Scientist: The target is a PspA/IM30 family protein from a Deltaproteobacteria bacterium: MNDLTLGAAAAALDAELKRFDQIAELLSRLKLDSEKNLDRAARAVQEAAQSEEKVVAAVRDLVAAVARARERQEGQARSVAERAREVGTRRQELQTIVGSFAELGVEASAINLILKEGGNLGEAAERMEKIAGSAKTLRDDAENRDFAEAARQAESPRQQMLSARNKLKLVERKRENE

The starting design is a 78-residue minibinder: DEDEEEVISIIINNIAKDFGKPFFKLFIRFNDDEDGEELLELIEEGEEDVDDLFEKMLEKFEEKLKKEKEEEKDEEEK

Here is the predicted structure of the unmutated complex.
């Protein structure tokens, strides 16, 4: 089994074609006017037949080399396509996680409106606790999906929210005692 | 007492920014959005009340994500 590279198979065919052309040129120039020249022509015809068989074999080898190259490229293309789908899926998962954290940021900002308008401090403290709980759930989800950096980025704001809630409860108690 | 509420308000604003930063960074990288970089700088500097801006940006991102999901469904059905 001769597994030629594409380049080697093409070079082999070119060489066989050139050999056939040389035999055909010789035959075309022979004068068929003597027994000697008729013998030379007969031998050239025989050599042309053998050369043609080698051309056919070289064509077959080239076709096989092209088929092997095509199969290899199709396999590589499938591998790239599969990896591209994995990249797309992982990017969407990360976008969903960090988008959910950003929604907690919106909820946190809304608490400032309650505080600015002199609203119910108990409600604000409840929202702070809810946001911290949601952040813990999202942190754990991010960790479980192997987005450790996203999970780490959520821990400090989660802890600060609980601390701010505790401070707000102290402010609430002071107002009730006045 | 009002000083304590102001300190708490500042802390909450910083917490909101910390929750949102990873999303804004990802959005900017995903879209090469120059306007998004300016918005991120405003949020990080803490010089603006981010209530309206933050909500507008999240709404835009959610609309874009929903649109991309619907486009993926349509492509798969073809």
């Amino acid at each position: 089994m001769n597994d030629l590279t594409l380049g080697a198979a093409a070079a082999a065919l070119d060489a066989e074609l050139k050999r056939f052309d040389q035999i055909a040129e010789l035959l075309s120039r022979l004068k068929l006017d003597s027994e000697k020249n008729l013998d030379r022509a007969a031998r050239a015809v025989q050599e042309a037949a053998q050369s043609e068989e080698k051309v056919v074999a070289a064509v077959r080898d080239l076709v096989a080399a092209v088929a092997r190259a095509r199969e290899r490229q199709e396999g590589q293309a499938r591998s790239v396509a599969e990896r591209a789908r994995e990249v797309g899926t992982r990017r969407q998962e990360l976008q969903t996680i960090v988008g959910s954290f950003a929604e907690l940021g919106v909820e946190a900002s809304a608490i400032n409106l309650i505080l600015k308008e002199g609203g119910n401090l108990g409600e604000a403290a409840e929202r702070m606790e809810k946001i911290a709980g949601s952040a813990k759930t999202l942190r754990d989800d991010a960790e479980n999906r192997d987005f450790a950096e996203a999970a780490r980025q959520a821990e400090s704001p989660r802890q600060q929210m609980l601390s701010a809630r505790n401070k707000l409860k102290l402010v609430e108690r002071k107002r009730e005692n006045e | 007492d009002e000083d304590e509420e102001e300190v708490i308000s500042i802390i909450i604003n910083n917490i909101a920014k910390d929750f949102g930063k990873p999303f804004f960074k990802l959005f900017i990288r995903f879209n090469d959005d120059e306007d998004g970089e300016e918005l991120l700088e405003l949020i990080e500097e803490g010089e603006e009340d981010v209530d309206d801006l933050f909500e507008k940006m999240l709404e835009k991102f959610e609309e874009k994500l929903k649109k991309e999901k619907e486009e993926e469904k349509d492509e798969e059905e073809k």

Where do they meet?

Colleague: Binder helix 1 lies along a helical surface of the target, including hydrophobic F101, L104, I131 and L168, with helix 3 adding contacts alongside. Every residue numbered above 78 is the target's, and the rest are the binder's. All structures and outcomes here are computed, so real binding may differ.

Scientist: What does the first trial, P22L/E72R, do?

Colleague: It ranks worse than the start. P22 sits against target V98 and Q153, and E72 hydrogen-bonds to Q92. The variant has no reliable placement, so its new contacts are unknown.

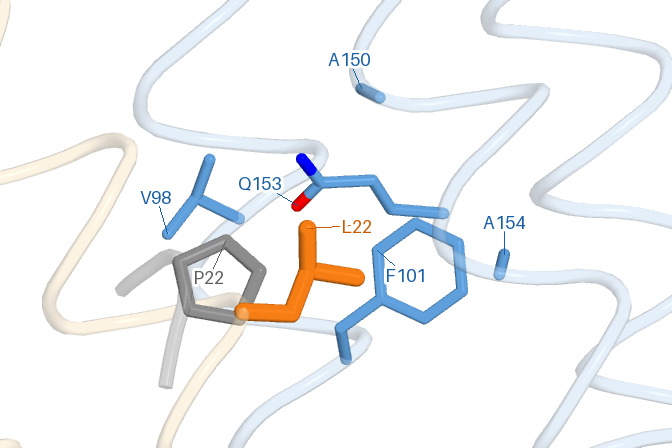
P22L near target V98, F101 and Q153, with the old side chain gray, the new one orange and target residues blue. Throughout, dashed lines are the polar contacts of just the one model drawn; only those that persist from model to model count as bonds in the text.

Scientist: And I8V/D51N/L65I?

Colleague: Predicted binding is reduced, and the pose is uncertain. I8 rests against target K167 and L168, D51 meets S109, and L65 has no regular partner. The shorter valine may reach less well.

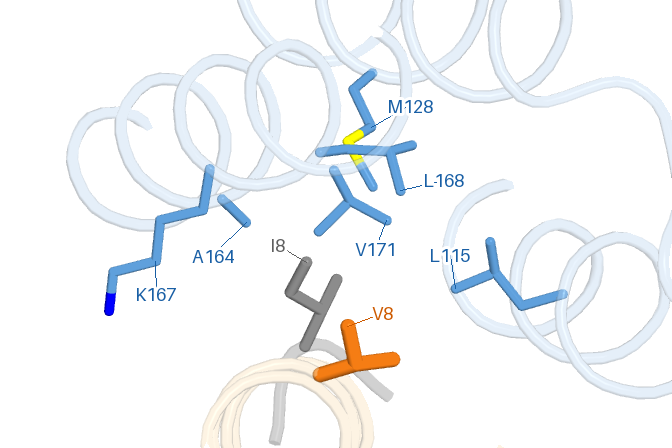
I8V, overlaid on the earlier pose, near target K167 and L168.

Scientist: What about I8L/F23N/D51A?

Colleague: The calculation disfavors it and cannot place it confidently. F23 covers target V98, G99 and A102, a surface that a small polar asparagine probably suits poorly, though the other mutations could contribute.

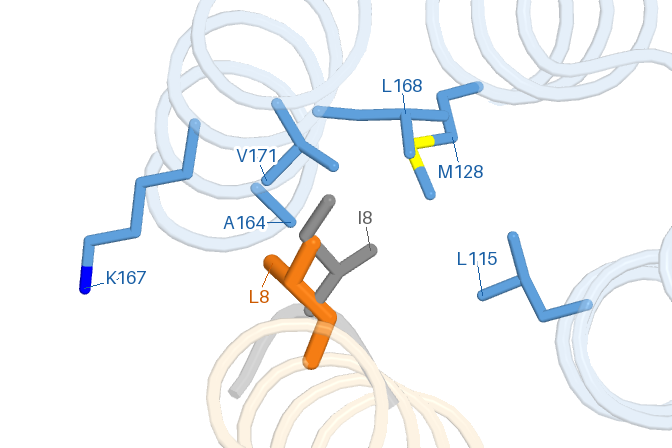
I8L near target A164, K167 and L168.

Scientist: How does F19S/L58K fare?

Colleague: It is predicted to bind more weakly, with no settled pose. F19 nestles among target F101, L104, G105, I131, A135 and P157, and serine would leave much of that pocket empty. L58 only grazes V106.

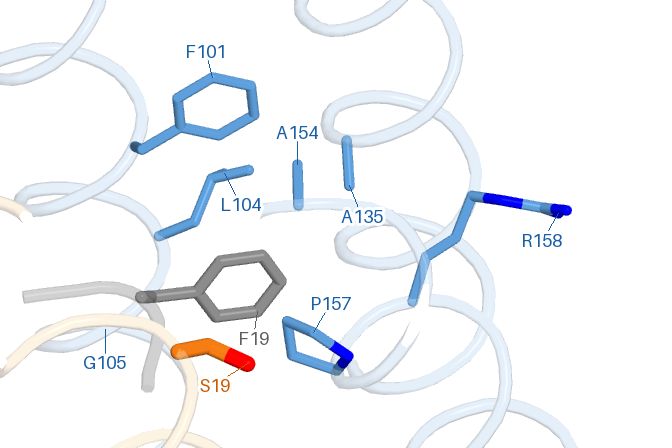
F19S, overlaid on the earlier pose, near target F101, L104 and P157.

Scientist: And I12V/F19N/L58I?

Colleague: Computed binding goes down, and the placement is unclear. I12 contacts target A108, I111, N112 and M128. Valine trims that side chain, but putting a polar amide in F19's hydrophobic pocket seems the likelier cost.

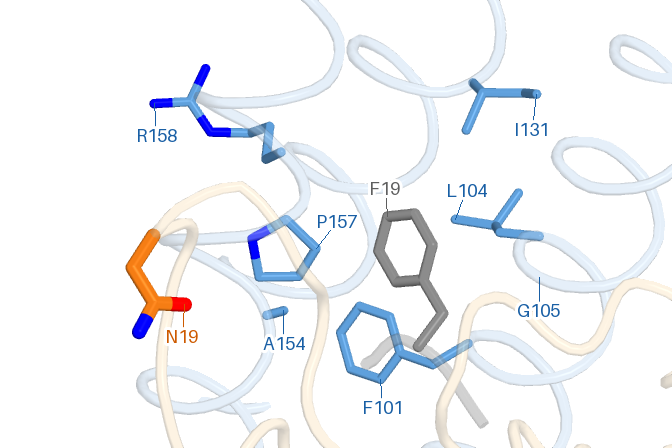
F19N, overlaid on the earlier pose, near target F101, L104 and I131.

Scientist: What happens with I8T/E68R?

Colleague: It ranks worse, without a dependable pose, so the start remains the running best. Threonine brings a hydroxyl toward target L168, while E68R reverses a charge that merely brushes Q95. Neither effect is isolated.

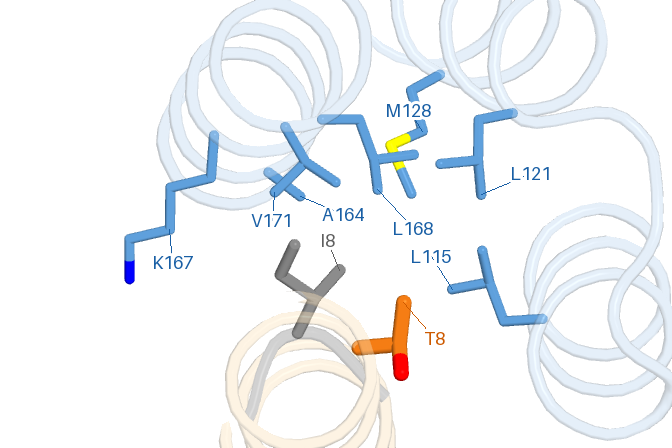
I8T near target K167, L168 and V171.

Scientist: What about D18Q/K64Y/K73G?

Colleague: Predicted binding is improved, making this the running best. Q18 keeps the aspartate's contact with target P157 and adds a hydrogen bond to Q160, plausibly through its longer reach. Y64 newly skims Q95, and position 73 stays clear of the target. All three carry forward, with credit unassigned.

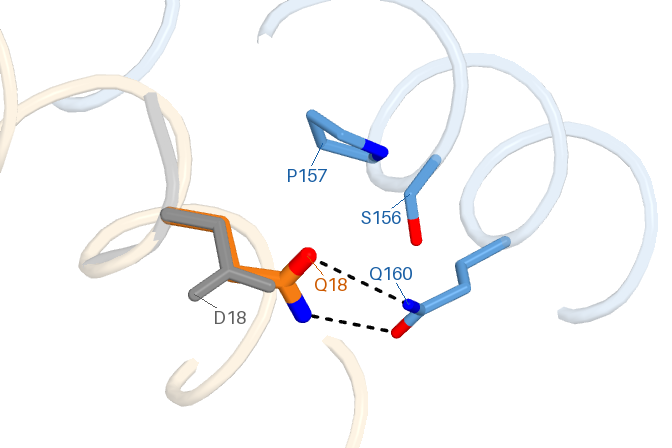
D18Q near target S156, P157 and Q160.

Scientist: From there, A16L/Q18I?

Colleague: It is disfavored, and its position is unresolved. Isoleucine cannot make Q18's hydrogen bond to target Q160, and leucine may be too bulky where A16 lies against G105.

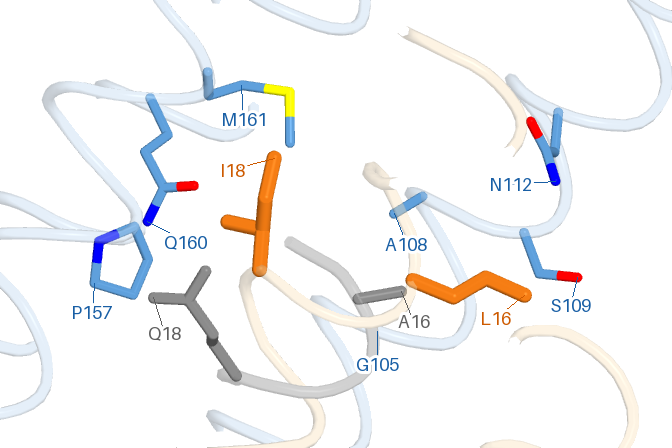
Q18I and A16L near target G105, A108, P157 and Q160.

Scientist: And I11F/I15M?

Colleague: Computed binding drops sharply, and no trustworthy pose emerges. I11 lightly touches target A164 and K167, while I15 fits against P157, Q160 and M161. A larger ring or a more flexible chain might disturb that fit.

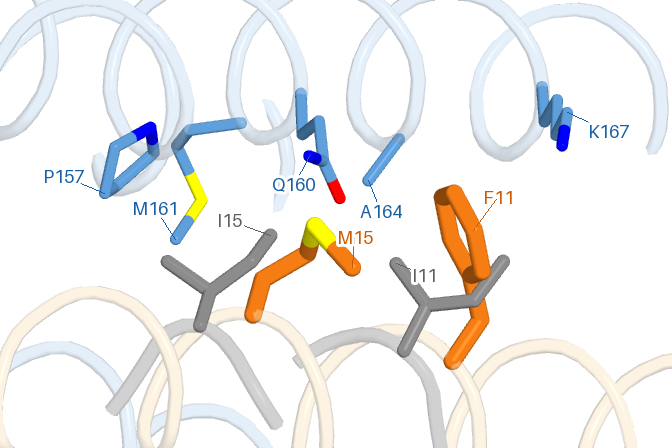
I15M and I11F near target P157, M161, A164 and K167.

Scientist: How about S9G/N13I/F19Y?

Colleague: It ranks far worse and cannot be placed reliably. Glycine removes the S9 hydroxyl that hydrogen-bonds to target N112, which N13 also grazes. Tyrosine adds a hydroxyl that F19's pocket may not accommodate.

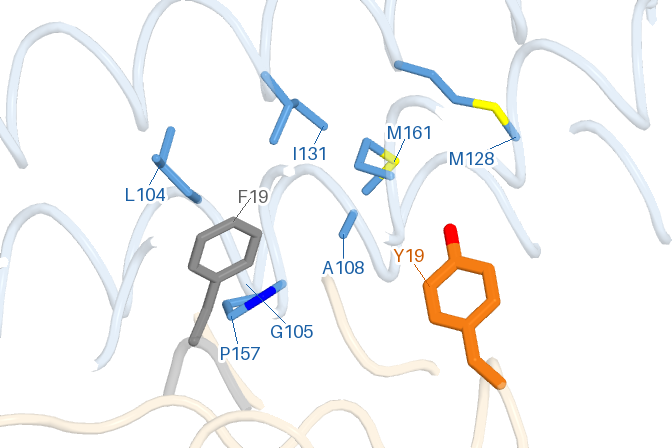
F19Y, overlaid on the earlier pose, near target L104, I131 and M161.

Scientist: What does G20N/E48K/L58I give?

Colleague: Much weaker predicted binding, with an uncertain pose. In the running best, G20 just reaches target A102, L58 lies against A102 and E103, and E48 sits in a loop without a partner. These contacts don't explain so large a loss.

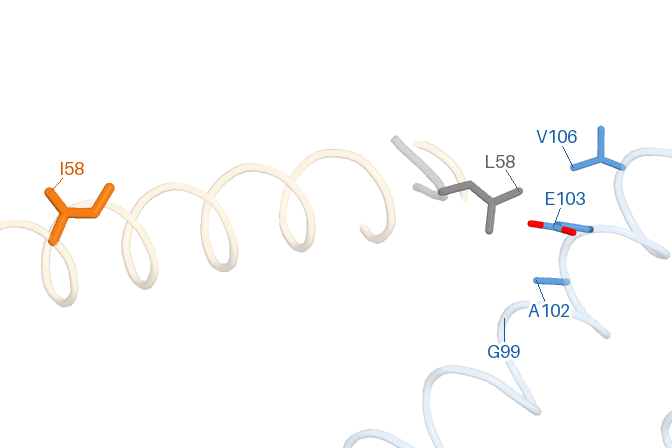
L58I, overlaid on the earlier pose, near target A102, E103 and V106.

Scientist: And D1E/I12Y/I15F?

Colleague: The calculation strongly disfavors it and finds no firm placement. D1 is peripheral, near target K174 and R175. Aromatic rings may crowd the spaces that I12 fills by I111 and M128, and I15 by P157 and M161.

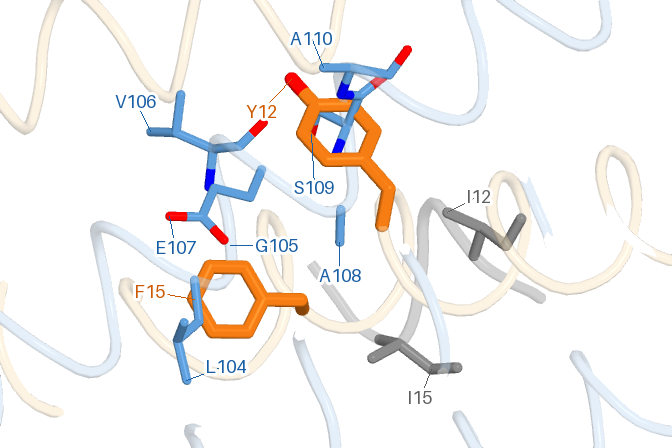
I12Y and I15F, overlaid on the earlier pose, with target L104 through A110.

Scientist: What about P22A/E48T?

Colleague: It ranks better and becomes the running best. A22 keeps the contact with target Q153 and adds F101, while T48 stays off the interface. Nearby, I12 trades A108 and I111 for M161, and A16 shifts from G105 to A108. Alanine restores a backbone hydrogen-bond donor, perhaps letting helix 1 settle differently, though T48 could matter too.

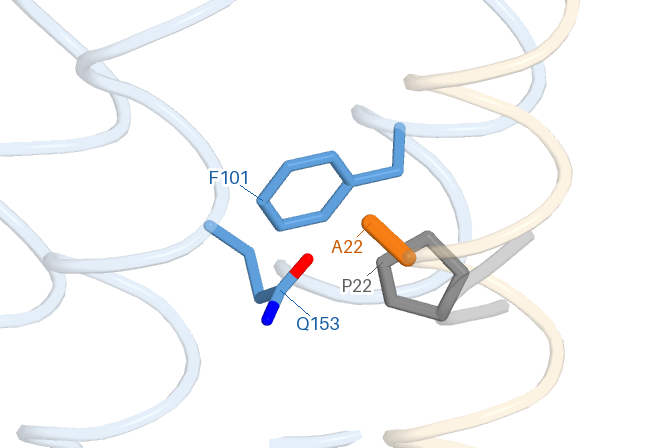
P22A beside target F101 and Q153.

Scientist: Then I12V/L26N?

Colleague: Predicted binding is essentially unchanged, so neither is kept. Position 12 exchanges target N112, M128 and M161 for I111. Position 26 gives up F101, E149 and A150 for L94 and a hydrogen bond to Q153. S9 loses its backbone hydrogen bond to N112. Gains and losses may cancel.

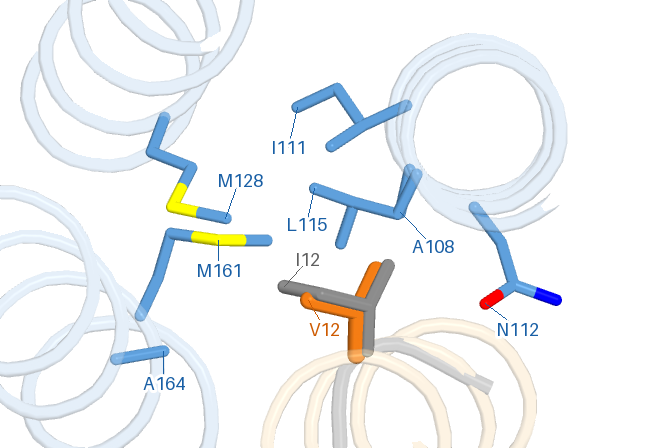
I12V near target I111, N112, M128 and M161.

Scientist: How does Q18Y/E68Y do?

Colleague: It is predicted to bind far more weakly. Y18 leans on target P157 but lacks the hydrogen bond to Q160. Y68 goes beyond the glutamate's light contacts, resting against R91 and Q95 and hydrogen-bonding to G88's backbone. However, I15 loses P157, F19 loses A108 and F27 loses V98, suggesting that helix 1 sits less well.

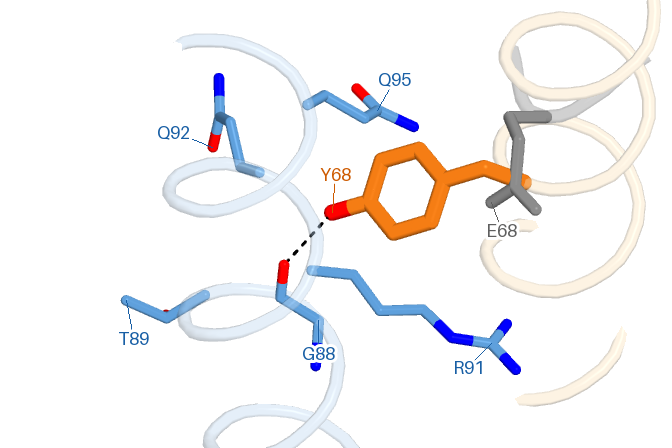
E68Y near target G88, R91 and Q95.

Scientist: And E5G/I12V/G20K?

Colleague: Computed binding goes up greatly, and this is now the running best. Where glycine had no steady contact, K20 lies across target G105 and hydrogen-bonds to S109. V12 keeps N112 and swaps M128 and M161 for I111 and L115. G5 forfeits the salt bridge to R175, while E68 gains one to R91. K20 is a plausible contributor, since I12V brought no gain alongside L26N, but it isn't isolated.

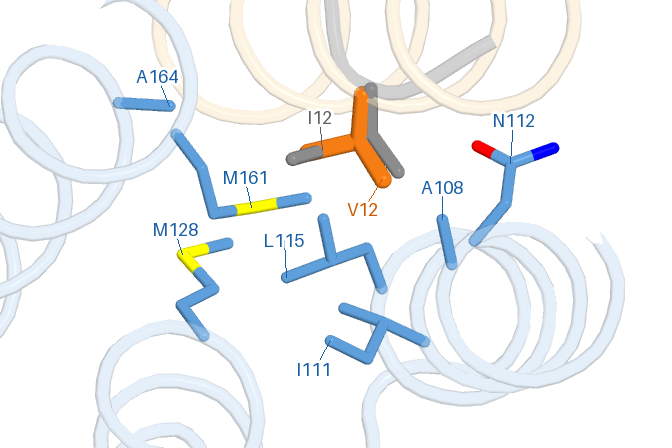
I12V near target I111, N112 and L115.

Scientist: What about Q18Y/F61V/E68Q?

Colleague: It ranks far worse. Y18 again trades the hydrogen bond to target Q160 for contact with P157. V61 no longer reaches V98 and G99 as phenylalanine did, and Q68 replaces the R91 salt bridge with a hydrogen bond to Q95. Any of these could be costly.

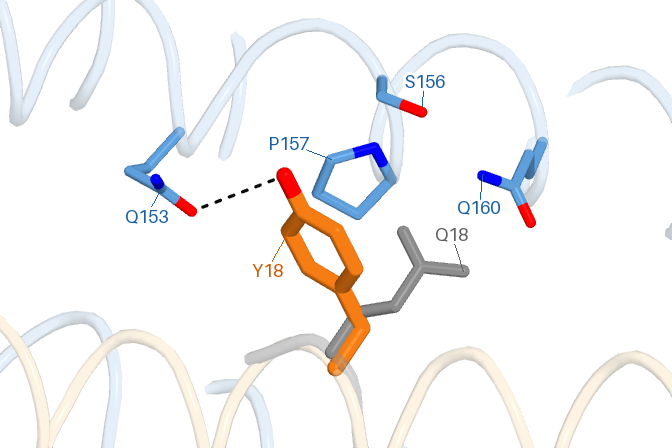
Q18Y near target S156, P157 and Q160.

Scientist: And E4D/S9A/F23H?

Colleague: Predicted binding is greatly reduced, and the pose is unreliable. E4 touches target V171 and forms a salt bridge with K174, which the shorter aspartate may miss. Alanine removes S9's hydroxyl beside N112, and histidine is more polar where F23 covers V98, F101 and A102.

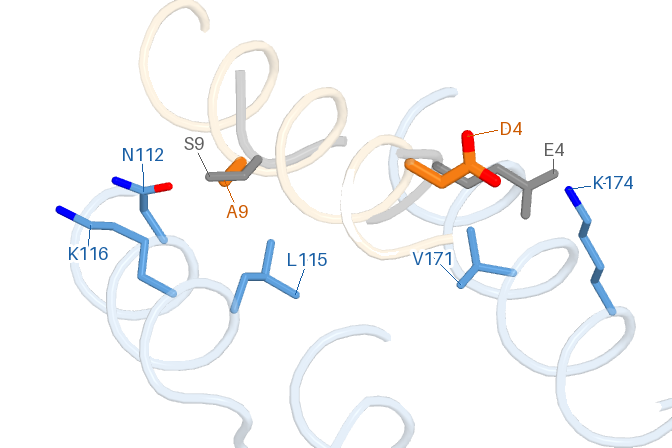
S9A and E4D near target N112, L115, V171 and K174.

Scientist: Which design is best overall?

Colleague: The one carrying E5G/I12V/D18Q/G20K/P22A/E48T/K64Y/K73G, which ranks far better than the start and has a confidently predicted interface: DEDEGEVISIIVNNIAKQFKKAFFKLFIRFNDDEDGEELLELIEEGETDVDDLFEKMLEKFEEYLKKEKEEEGDEEEK

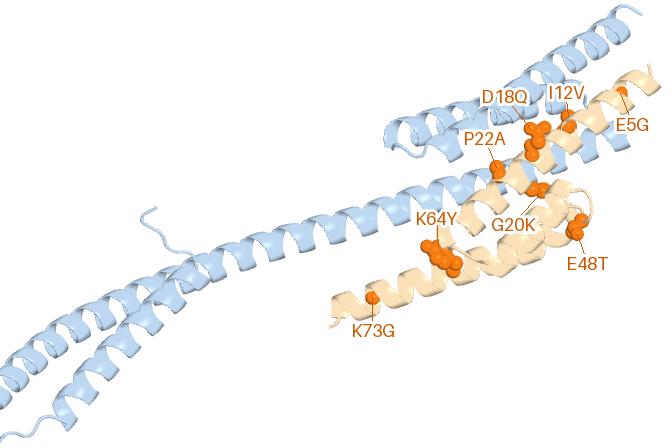
The final complex, with the target pale blue, the binder pale orange and side chains that differ from the start as orange spheres.

Scientist: So what does this target want from a binder?

Colleague: The predictions favor a hydrophobic face on helix 1: F19 in the pocket around target F101, L104 and I131, F23 over V98 and A102, I8 against L168, I15 against M161, and valine or isoleucine at 12 near I111. Small alanines suit 16 and 22. On helix 3, F54 and F61 cover V106 and V98.

Around that face, they favor polar side chains that reach target partners: E4 to K174, S9 to N112, Q18 to Q160, K20 to S109, Y64 to Q95, E68 to R91 and E72 to Q92.

They disfavor designs with polar replacements at 19 or 23, aromatic rings at 12 and 15, or isoleucine or tyrosine at 18. Because mutations always come in groups here, each single-position preference remains an inference.